Client: Which surface of the target, a DUF6894 domain-containing protein from an unclassified Bosea, does our nanobody cover? These are the two starting sequences.

Target: MPNYKITTESDHGRDDSDERIKFPDAKAAADDAQIALTEMARDRMPNGERARFGVEIEDEKGKRIYRASLDFKAEAGEEVERDAKARKQKKRESS

Starting nanobody: EVQLVESGGGLVQPGGSLRLSCAASGFTSRFATIAWFRQAPGKEREGVSGINSGGTSTYYADSVKGRFTISSDNAKNTVYLQMNSLRPEDTAVYYCARVPYFPKDFSNLEKYKYWGKGTLVTVSS

Structure prediction before any mutation:
């Protein structure tokens, strides 16, 4: 089976390994990298902030054959303010 | 939901053995890494060993090479740390931590968001 290298990126920086993982083909490696990307987002969500996550796959020759990214954004708008107003109005027994 | 649960700690005499387990759930990627760290009283948390989800790559700190063996059971999402020839200096709380990718090194603790509660290992007569 061919070997594939993952490189990851987030707002905390870039991370990679010298180690490679065997997959039957490039599609299998890319599918697993998509799962890894979603797991990165789950590990960081929710925190009320914007975050970006990326993965990249290289084949045995060092060619970049796959890239994917997620851009996480938590909304801080009228819905959040509406919730704050609702809690404030229900605070008749004080805080 | 990501969950990490360490077990297997206890009191053991010098030269003895223990096997630690880290049961992890909520991920399936083969790129994920489970790492063991330890923290002795008054010291900084330090990397001990790590293994990728596929079980094909392992890392050991110099202080534990030849004495500790890390392994994984992919079907159970469980990582084991077999600790042999234990010394008093191995006394610490042992933590497992997980990242959804394969880190270049284990020195940057900020990259690990999820940690177990830890399991105490005491090596003493």
């Amino acid at each position: 089976m061919p070997n594939y290298k993952i490189t990851t990126e987030s707002d905390h920086g870039r991370d990679d390994s010298d180690e490679r993982i065997k997959f039957p083909d490039a599609k299998a490696a890319a599918d697993d990298a998509q799962i890894a990307l979603t797991e990165m987002a789950r590990d960081r969500m929710p925190n009320g902030e914007r975050a970006r996550f990326g993965v990249e796959i290289e084949d045995e020759k060092g060619k970049r054959i796959y890239r994917a990214s997620l851009d996480f954004k938590a909304e801080a708008g009228e819905e959040v303010e509406r919730d704050a107003k609702a809690r404030k109005q229900k605070k008749r027994e004080s805080s | 939901e990501v969950q990490l649960v360490e077990s297997g700690g206890g009191l053991v005499q010098p030269g003895g053995s223990l096997r630690l387990s880290c049961a992890a759930s909520g991920f399936t990627s083969r790129f994920a890494t489970i790492a063991w760290f330890r923290q002795a009283p008054g010291k900084e948390r330090e990397g001990v060993s790590g293994i990728n989800s596929g079980g094909t790559s392992t890392y050991y700190a110099d202080s534990v090479k030849g004495r500790f063996t890390i392994s994984s059971d992919n079907a159970k999402n469980t990582v084991y740390l077999q600790m042999n020839s234990l010394r008093p200096e191995d006394t610490a709380v042992y933590y497992c931590a997980r990242v959804p990718y394969f880190p270049k090194d284990f020195s940057n603790l900020e990259k690990y968001k999820y940690w177990g509660k830890g399991t105490l290992v005491t090596v003493s007569s």

Consultant: It covers one helical face plus nearby strand and loop residues. The helical part runs from A29 to R44, with I6, T8 and I57 on strands and D15, D16, E19, I21 and F23 in loops. The patch mixes greasy residues with many acids and two arginines, R42 and R44. In the starting design, the binder's CDR1 lies along the helix and the greasy patch, CDR2 reaches E19, and CDR3 spans E39, M40, D43 and D15. Structures and outcomes alike are computed, not measured: each sequence change is judged by how a structure-prediction model rates the resulting interface.

Client: What happens to binding in the R30K/S57A/Y101W variant?

Consultant: It likely goes down, so the starting design remains the baseline. There, the R30 side chain in CDR1 hydrogen-bonds to the backbone of K22 and packs against I21 and F23, while its backbone bonds to D32. S57 in CDR2 hydrogen-bonds to E19, and Y101 in CDR3 packs against T8, D15 and M40. The variant settles into no reliable pose, so its new contacts can't be read. Alanine does lack the hydroxyl that S57 offers E19, which may contribute, but the three swaps can't be separated.

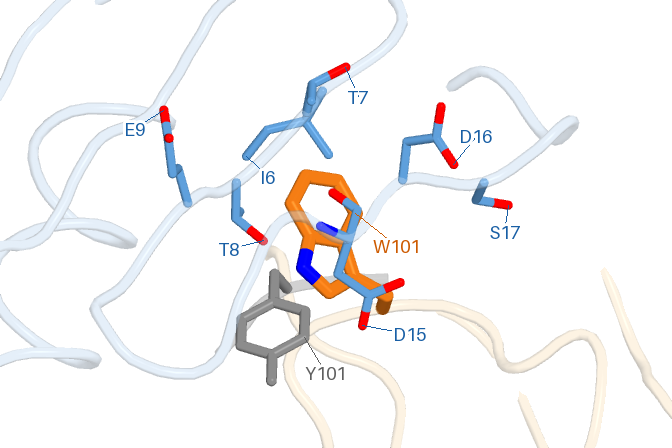
Close-up of Y101W, laid onto the earlier design's pose, with the old side chain gray, the new one orange and target residues such as T8, D15 and D16 blue. These views use one predicted model apiece and draw its polar contacts as dashes; some don't hold up in repeat predictions, and the text doesn't count them.

Client: When comparing with the baseline, has the P100V variant improved binding to the target?

Consultant: Yes, predicted binding improves, and this variant becomes the baseline. P100, in CDR3, packs against E39 and M40; V100 keeps both and adds A36. Elsewhere, Y101 stops packing on M40 and the K104 backbone loses its hydrogen bond to D15. As a lone swap it takes the credit, probably because valine's greasy side chain suits A36 and M40.

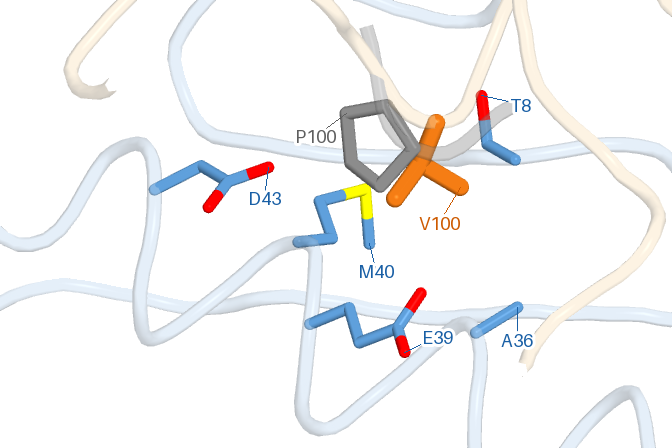
Close-up of P100V beside target residues A36, E39 and M40.

Client: Evaluate the effect of Y101G/F102Y/P103L on the affinity of the binder for the target.

Consultant: No discernible effect on predicted affinity, so the baseline stays. All three positions are in CDR3. Y101 packs on T8 and D15 and hydrogen-bonds to R44; G101, with no side chain, only grazes T8 and D15. F102 merely brushes D15 and S17, whereas Y102 packs on I6, D15, S17 and I21, and its backbone bonds to D15. Position 103 has no steady contact either way. F31 also gains packing on A36. The gains around 102 may offset the losses at 101.

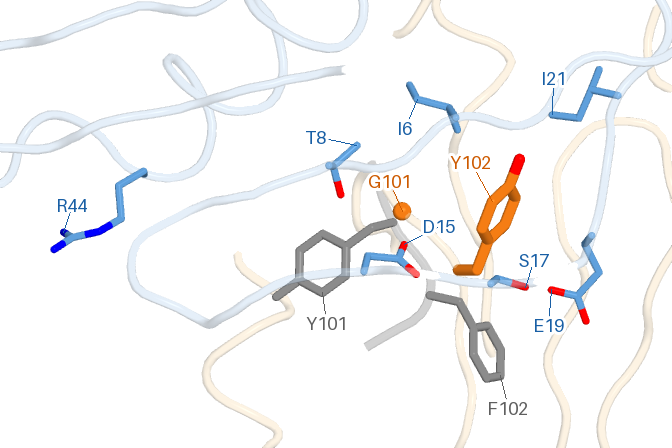
Close-up of Y101G and F102Y near target residues I6, T8, D15, I21 and R44.

Client: Would you expect N52S/L109P/K113D to loosen this binder's hold on the target?

Consultant: No, the predicted hold tightens, and this variant is the new baseline. In CDR2, N52 hydrogen-bonds to E19 and packs on it; S52 keeps the hydrogen bond. In CDR3, position 109 has no steady contact before or after. K113 packs on D43, while D113 packs on D43 and R44 and forms a salt bridge with R44. F102 also gains packing on I21. The new pairing of opposite charges at R44 is a likely contributor, though the swaps come as a set.

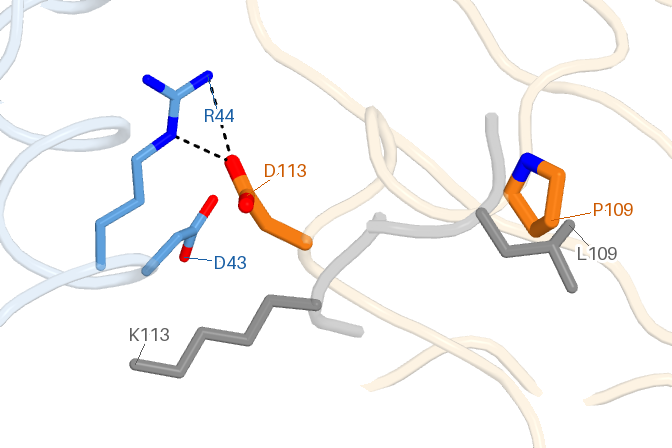
Close-up of L109P and K113D near target residues D43 and R44, with the old binder laid onto the new pose.

Client: I would like to ask, if you don't mind, whether R30V/V100L/Y101R/D113E is bad news for the binding of the binder.

Consultant: Yes, it's bad news: predicted binding falls sharply, and the baseline stands. V30 still packs on I21 and F23, and its backbone still bonds to D32, but the side-chain hydrogen bond to K22's backbone is gone. L100 swaps M40 for E39 while keeping A36, and its backbone bonds to R44. R101 packs on D15 as Y101 does. E113 keeps the salt bridge with R44 but sits close to D43, which is also negative. F102 gains packing on S17, and Y114 gains a hydrogen bond to D43. The lost bond at position 30 may matter, since valine cannot replace it.

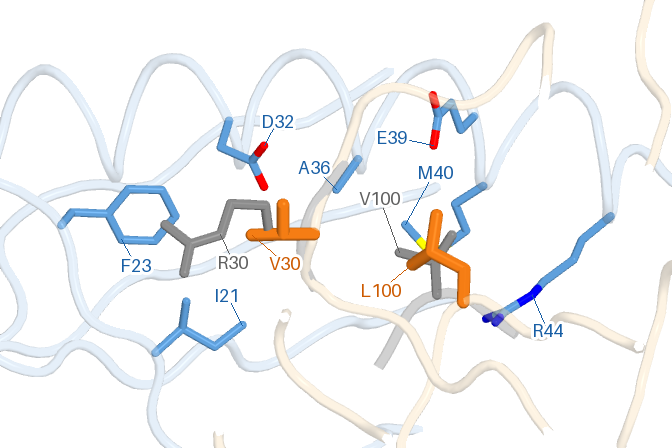
Close-up of R30V and V100L near target residues I21, F23, A36, M40 and R44.

Client: What happens to binding in the P103L variant?

Consultant: It likely goes down, and the baseline is unchanged. This CDR3 position has no steady target contact with either residue, so the contacts don't explain the result. The swap stands alone here, which ties the predicted loss to the leucine itself.

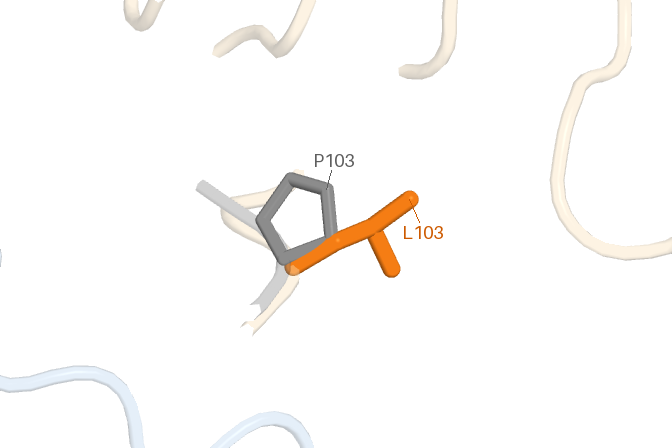
Close-up of P103L, with no target residue near enough to be drawn.

Client: Compared with the baseline, does T28R/S52L/T56G/K104R improve binding to the target?

Consultant: Yes, predicted binding improves, and this variant becomes the baseline. In CDR1, R28 repeats T28's contacts: packing on I35 and a backbone hydrogen bond to E39. In CDR2, S52's hydrogen bond to E19 gives way to packing by L52, and G56 loses a faint touch on E19. In CDR3, K104 only grazes D16, while R104 forms a salt bridge with it. R98 gains a salt bridge with D43, and Y114 stops packing there. The new charge pairing at D16 probably helps, but no single swap can be credited.

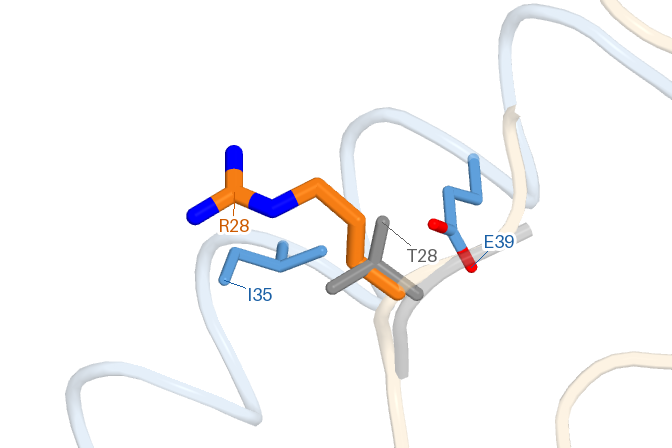
Close-up of T28R near target residues I35 and E39.

Client: How does F27L/L52Q/S57L/Y59L affect the affinity of the binder for the target?

Consultant: Predicted affinity decreases by a wide margin, so the baseline stays. In CDR1, F27 packs on R42, but L27 only skims E39 and R42. In CDR2, L52 packs on E19, and S57 and Y59 both hydrogen-bond to it. Q52 barely reaches E19 and I21, L57 packs on E19 without bonding, and L59 makes no steady contact. F102 also leaves E19. Charged E19 is probably poorly served by leucines that can't hydrogen-bond through their side chains.

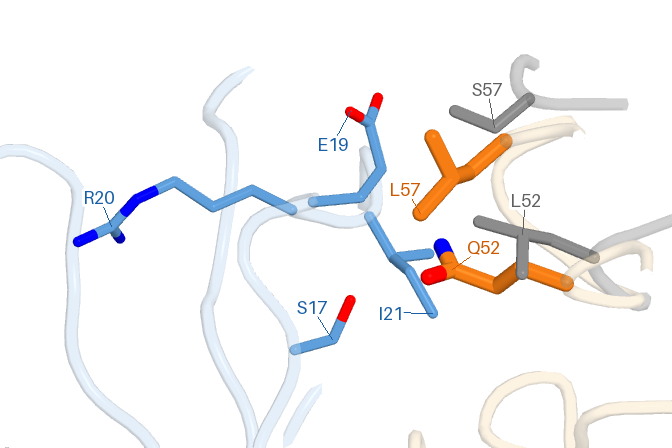
Close-up of L52Q and S57L near target residues S17, E19, R20 and I21.

Client: Would F27L/Y59F/F102Y/D113G loosen the binder's hold on the target?

Consultant: Yes, the predicted hold loosens greatly, and the baseline remains. L27 again only skims E39 and R42. F59 loses Y59's hydrogen bond to E19. Y102 trades F102's packing on I6 for S17, keeping E19 and I21. G113 merely grazes D43 and R44, where D113 has its salt bridge with R44. Y101 gains I6, I21 and a hydrogen bond to D32's backbone, while S29 loses its bond to D32 and its packing on I35 and A36. Glycine's missing charge may be part of the cost.

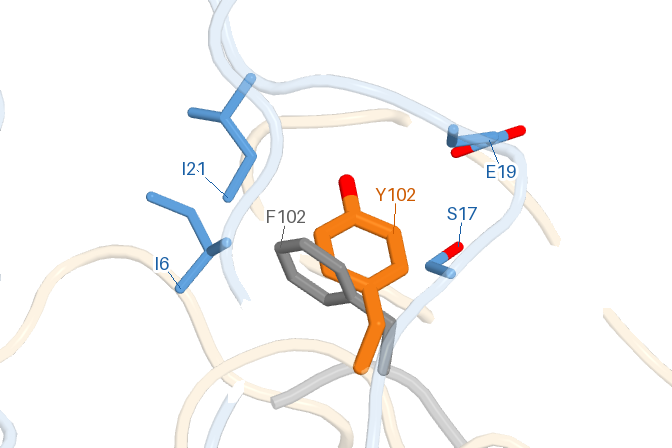
Close-up of F102Y near target residues I6, S17, E19 and I21.

Client: Is F31Y/Y59R/D113E bad news for the binding of the binder?

Consultant: Yes, bad news, with a large predicted drop; the baseline holds. F31, in CDR1, packs against Y4, I6, I21, F23, D32, A33 and I57. Y31 keeps only I21, F23 and D32. R59 forms a salt bridge with E19, and E113 retains the one with R44 but crowds D43. The pose shifts: Y101 moves onto I6 and I21 and bonds to D32's backbone, while G26 and F27 lose R42 and S29 loses its bond to D32. The added hydroxyl may suit F31's mostly greasy surroundings poorly.

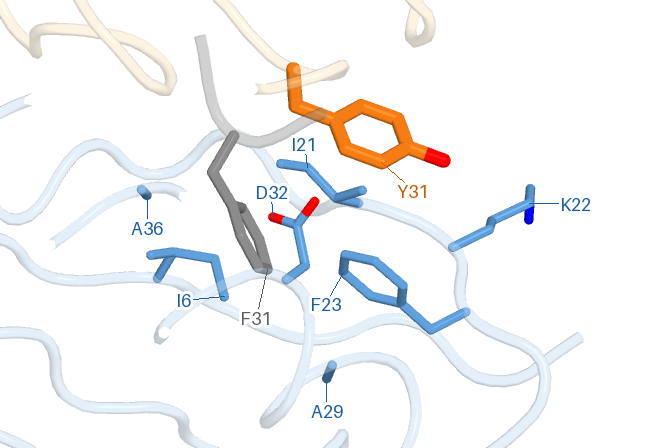
Close-up of F31Y near target residues I6, I21, F23, D32 and A36.

Client: What becomes of binding in the S29L/L52T/R98I variant?

Consultant: It likely goes down, and by a lot, leaving the baseline in place. In CDR1, S29 hydrogen-bonds to D32, packs on I35 and A36, and bonds to E39 through its backbone. L52 packs on E19. In CDR3, R98 forms salt bridges with E39 and D43, despite R42's like charge nearby. The variant has no dependable pose to compare. Isoleucine, being uncharged, can't form those salt bridges, a plausible part of the loss.

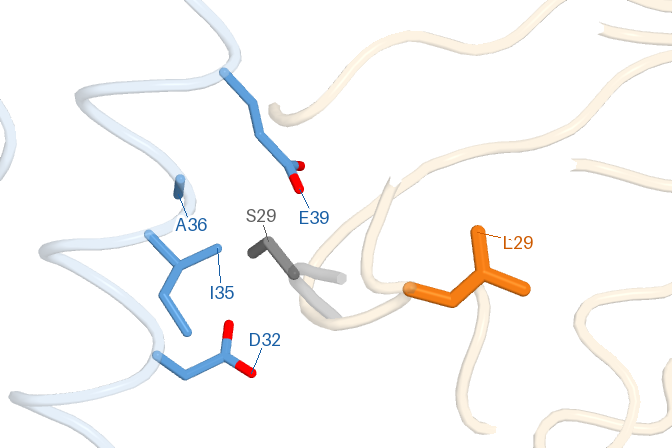
Close-up of S29L, laid onto the earlier design's pose, near target residues D32, I35, A36 and E39.

Client: Set against the baseline, has G26L/S57Y/R98Y improved binding?

Consultant: No, predicted binding declines steeply, and the baseline stays. L26 keeps G26's backbone hydrogen bond to R42. Y57 leaves E19 to pack on R20 and hydrogen-bond to its backbone. Y98 only brushes E39, R42 and D43. K111 gains a salt bridge with D15 and Y114 a hydrogen bond to D43, but D113 now sits near like-charged D43. V2 and F27 lose R42, and L52 loses E19. The loss of R98's positive charge between two acids is a likely factor.

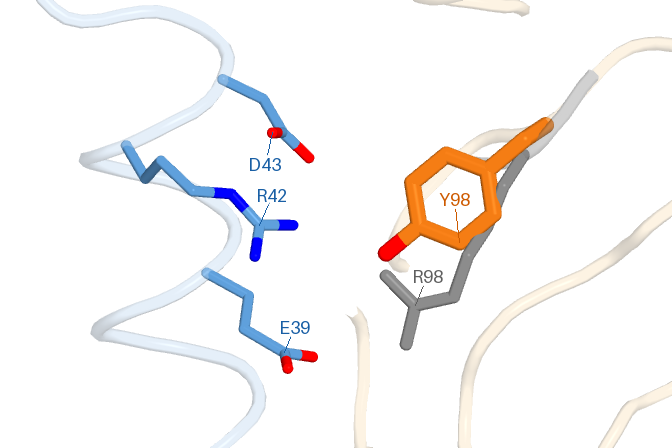
Close-up of R98Y near target residues E39, R42 and D43.

Client: What is the effect of S29N/R98S/Y101F/R104K on affinity?

Consultant: Predicted affinity decreases strongly; the baseline is kept. N29 hydrogen-bonds to E39 and packs on A36, but gives up D32 and I35. S98 has no steady contact. F101 packs on T8, D15 and R44, more than Y101's D15 alone. K104 only grazes D15 and D16, without R104's salt bridge. F31 gains A36 and Y59 packs on E19, yet D113 sits near D43, and V2 and F27 lose R42. Weaker charge pairing at 98 and 104 may outweigh the added packing.

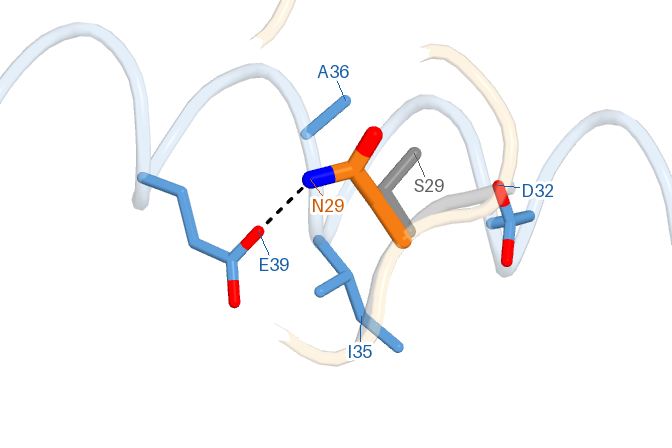
Close-up of S29N near target residues D32, I35, A36 and E39.

Client: Does F27Y/S29Y/R104H loosen the hold on the target?

Consultant: Yes, the predicted hold loosens markedly, so the baseline stands. Y27 barely meets E39 and R42. Y29 packs on I35, A36 and E39 but makes neither of S29's hydrogen bonds. H104 trades the D16 salt bridge for a backbone hydrogen bond to D15. The pose shifts, with Y101 again on I6, I21 and D32's backbone; V2 loses R42, R28 loses I35, and R30 loses K22's backbone. Tyrosine's bulk may be too much for the space S29 occupies.

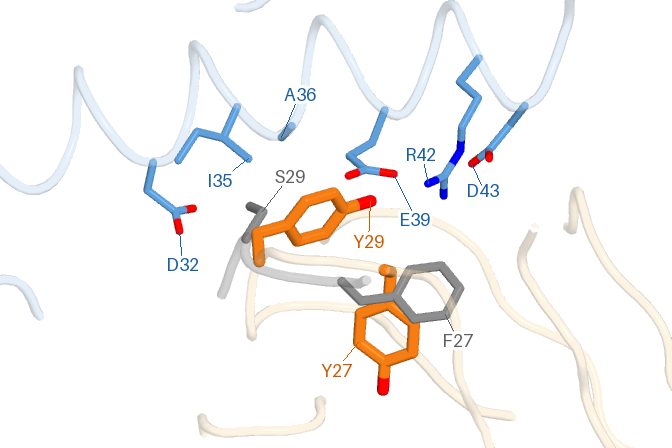
Close-up of F27Y and S29Y near target residues D32, I35, A36, E39 and R42.

Client: And F27I/S29D/R30N/Y114I: bad news for binding, or not?

Consultant: Bad news, with another large predicted drop, and the baseline is retained. I27 and D29 make no steady contact. N30 has a hydrogen bond to E39 in place of all R30's contacts. In CDR3, I114 packs on D43, which Y114 only grazes. The pose shifts: Y101 packs on I6 and I21 and bonds to D32, while G26 loses R42 and R28 loses I35 and E39. A negative charge at 29, where serine meets D32 and E39, probably invites repulsion.

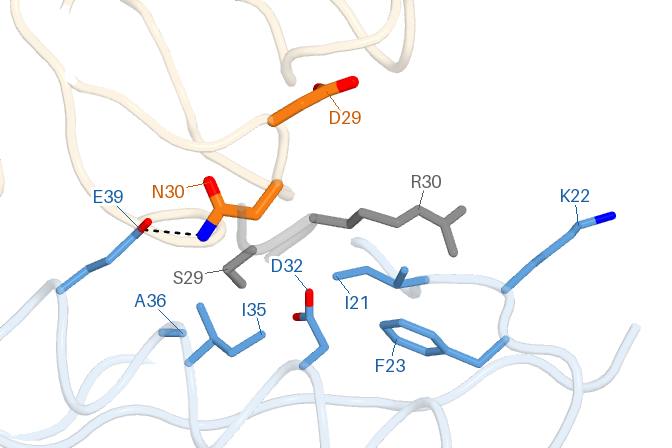
Close-up of S29D and R30N near target residues I21, K22, D32, A36 and E39.

Client: What happens to binding with G54L/R98Q/Y114W?

Consultant: It likely goes down, again by a lot, and the baseline is unchanged. In CDR2, G54's faint touch on I21 disappears with leucine. Q98 makes no steady contact, while W114 packs on D43 and hydrogen-bonds to it. The pose shifts, moving Y101 onto I6, I21 and D32's backbone; V2 and F27 lose R42, and R28 loses I35. Uncharged glutamine can't replace R98's salt bridges, which may count for more than the gain at 114.

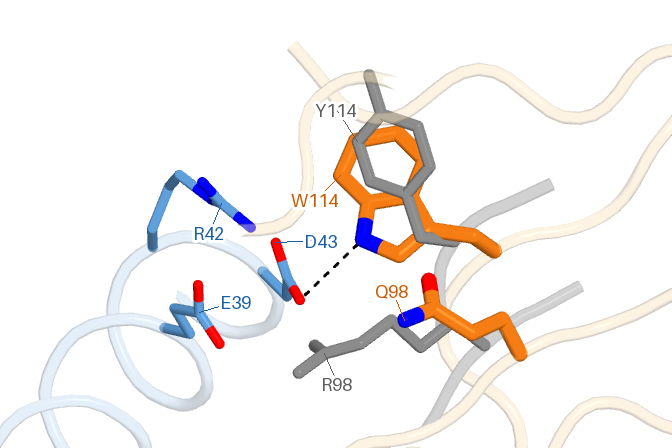
Close-up of R98Q and Y114W near target residues E39, R42 and D43.

Client: Which design is the overall best, then?

Consultant: The T28R/S52L/T56G/K104R variant, which also carries P100V, L109P and K113D from earlier baselines. It is predicted to be far better than the start, though confidence in its modelled interface is only moderate.

Final nanobody: EVQLVESGGGLVQPGGSLRLSCAASGFRSRFATIAWFRQAPGKEREGVSGILSGGGSTYYADSVKGRFTISSDNAKNTVYLQMNSLRPEDTAVYYCARVVYFPRDFSNPEKYDYWGKGTLVTVSS

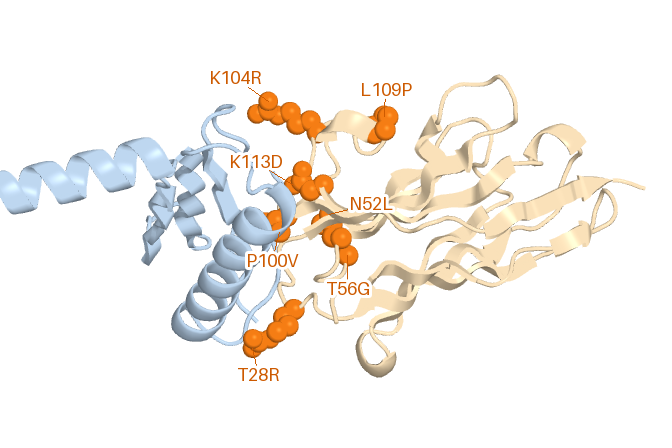
The whole final complex, target pale blue and binder pale orange, with side chains that differ from the start shown as orange spheres.

Client: So what does this target want from a binder?

Consultant: The predictions favor a greasy aromatic at 31 for the patch around I6, I21 and F23, and a small serine at 29 beside D32, I35 and A36. They favor arginine at 98 for E39 and D43: isoleucine, tyrosine, serine and glutamine all appear in much weaker variants. Arginine at 30 and phenylalanine at 27 also look worth keeping, as every variant that replaces either one scores worse. E19 seems to want hydrogen-bonding residues at 57 and 59, although arginine at 59 sits in a losing variant despite its salt bridge.

In CDR3, valine at 100 has the clearest support, since it improves the prediction alone; proline at 103 is best left in place, for reasons the contacts don't show. Aspartate at 113 facing R44 and arginine at 104 facing D16 both arrive in improving sets, so their individual shares are uncertain, as are those of R28, L52, G56 and P109. What to avoid is losing positive charge near E39 and D43, adding negative charge near D32 or D43, and putting bulk at 29. Most of these lessons come from grouped swaps, so they are leanings to test singly, not rules.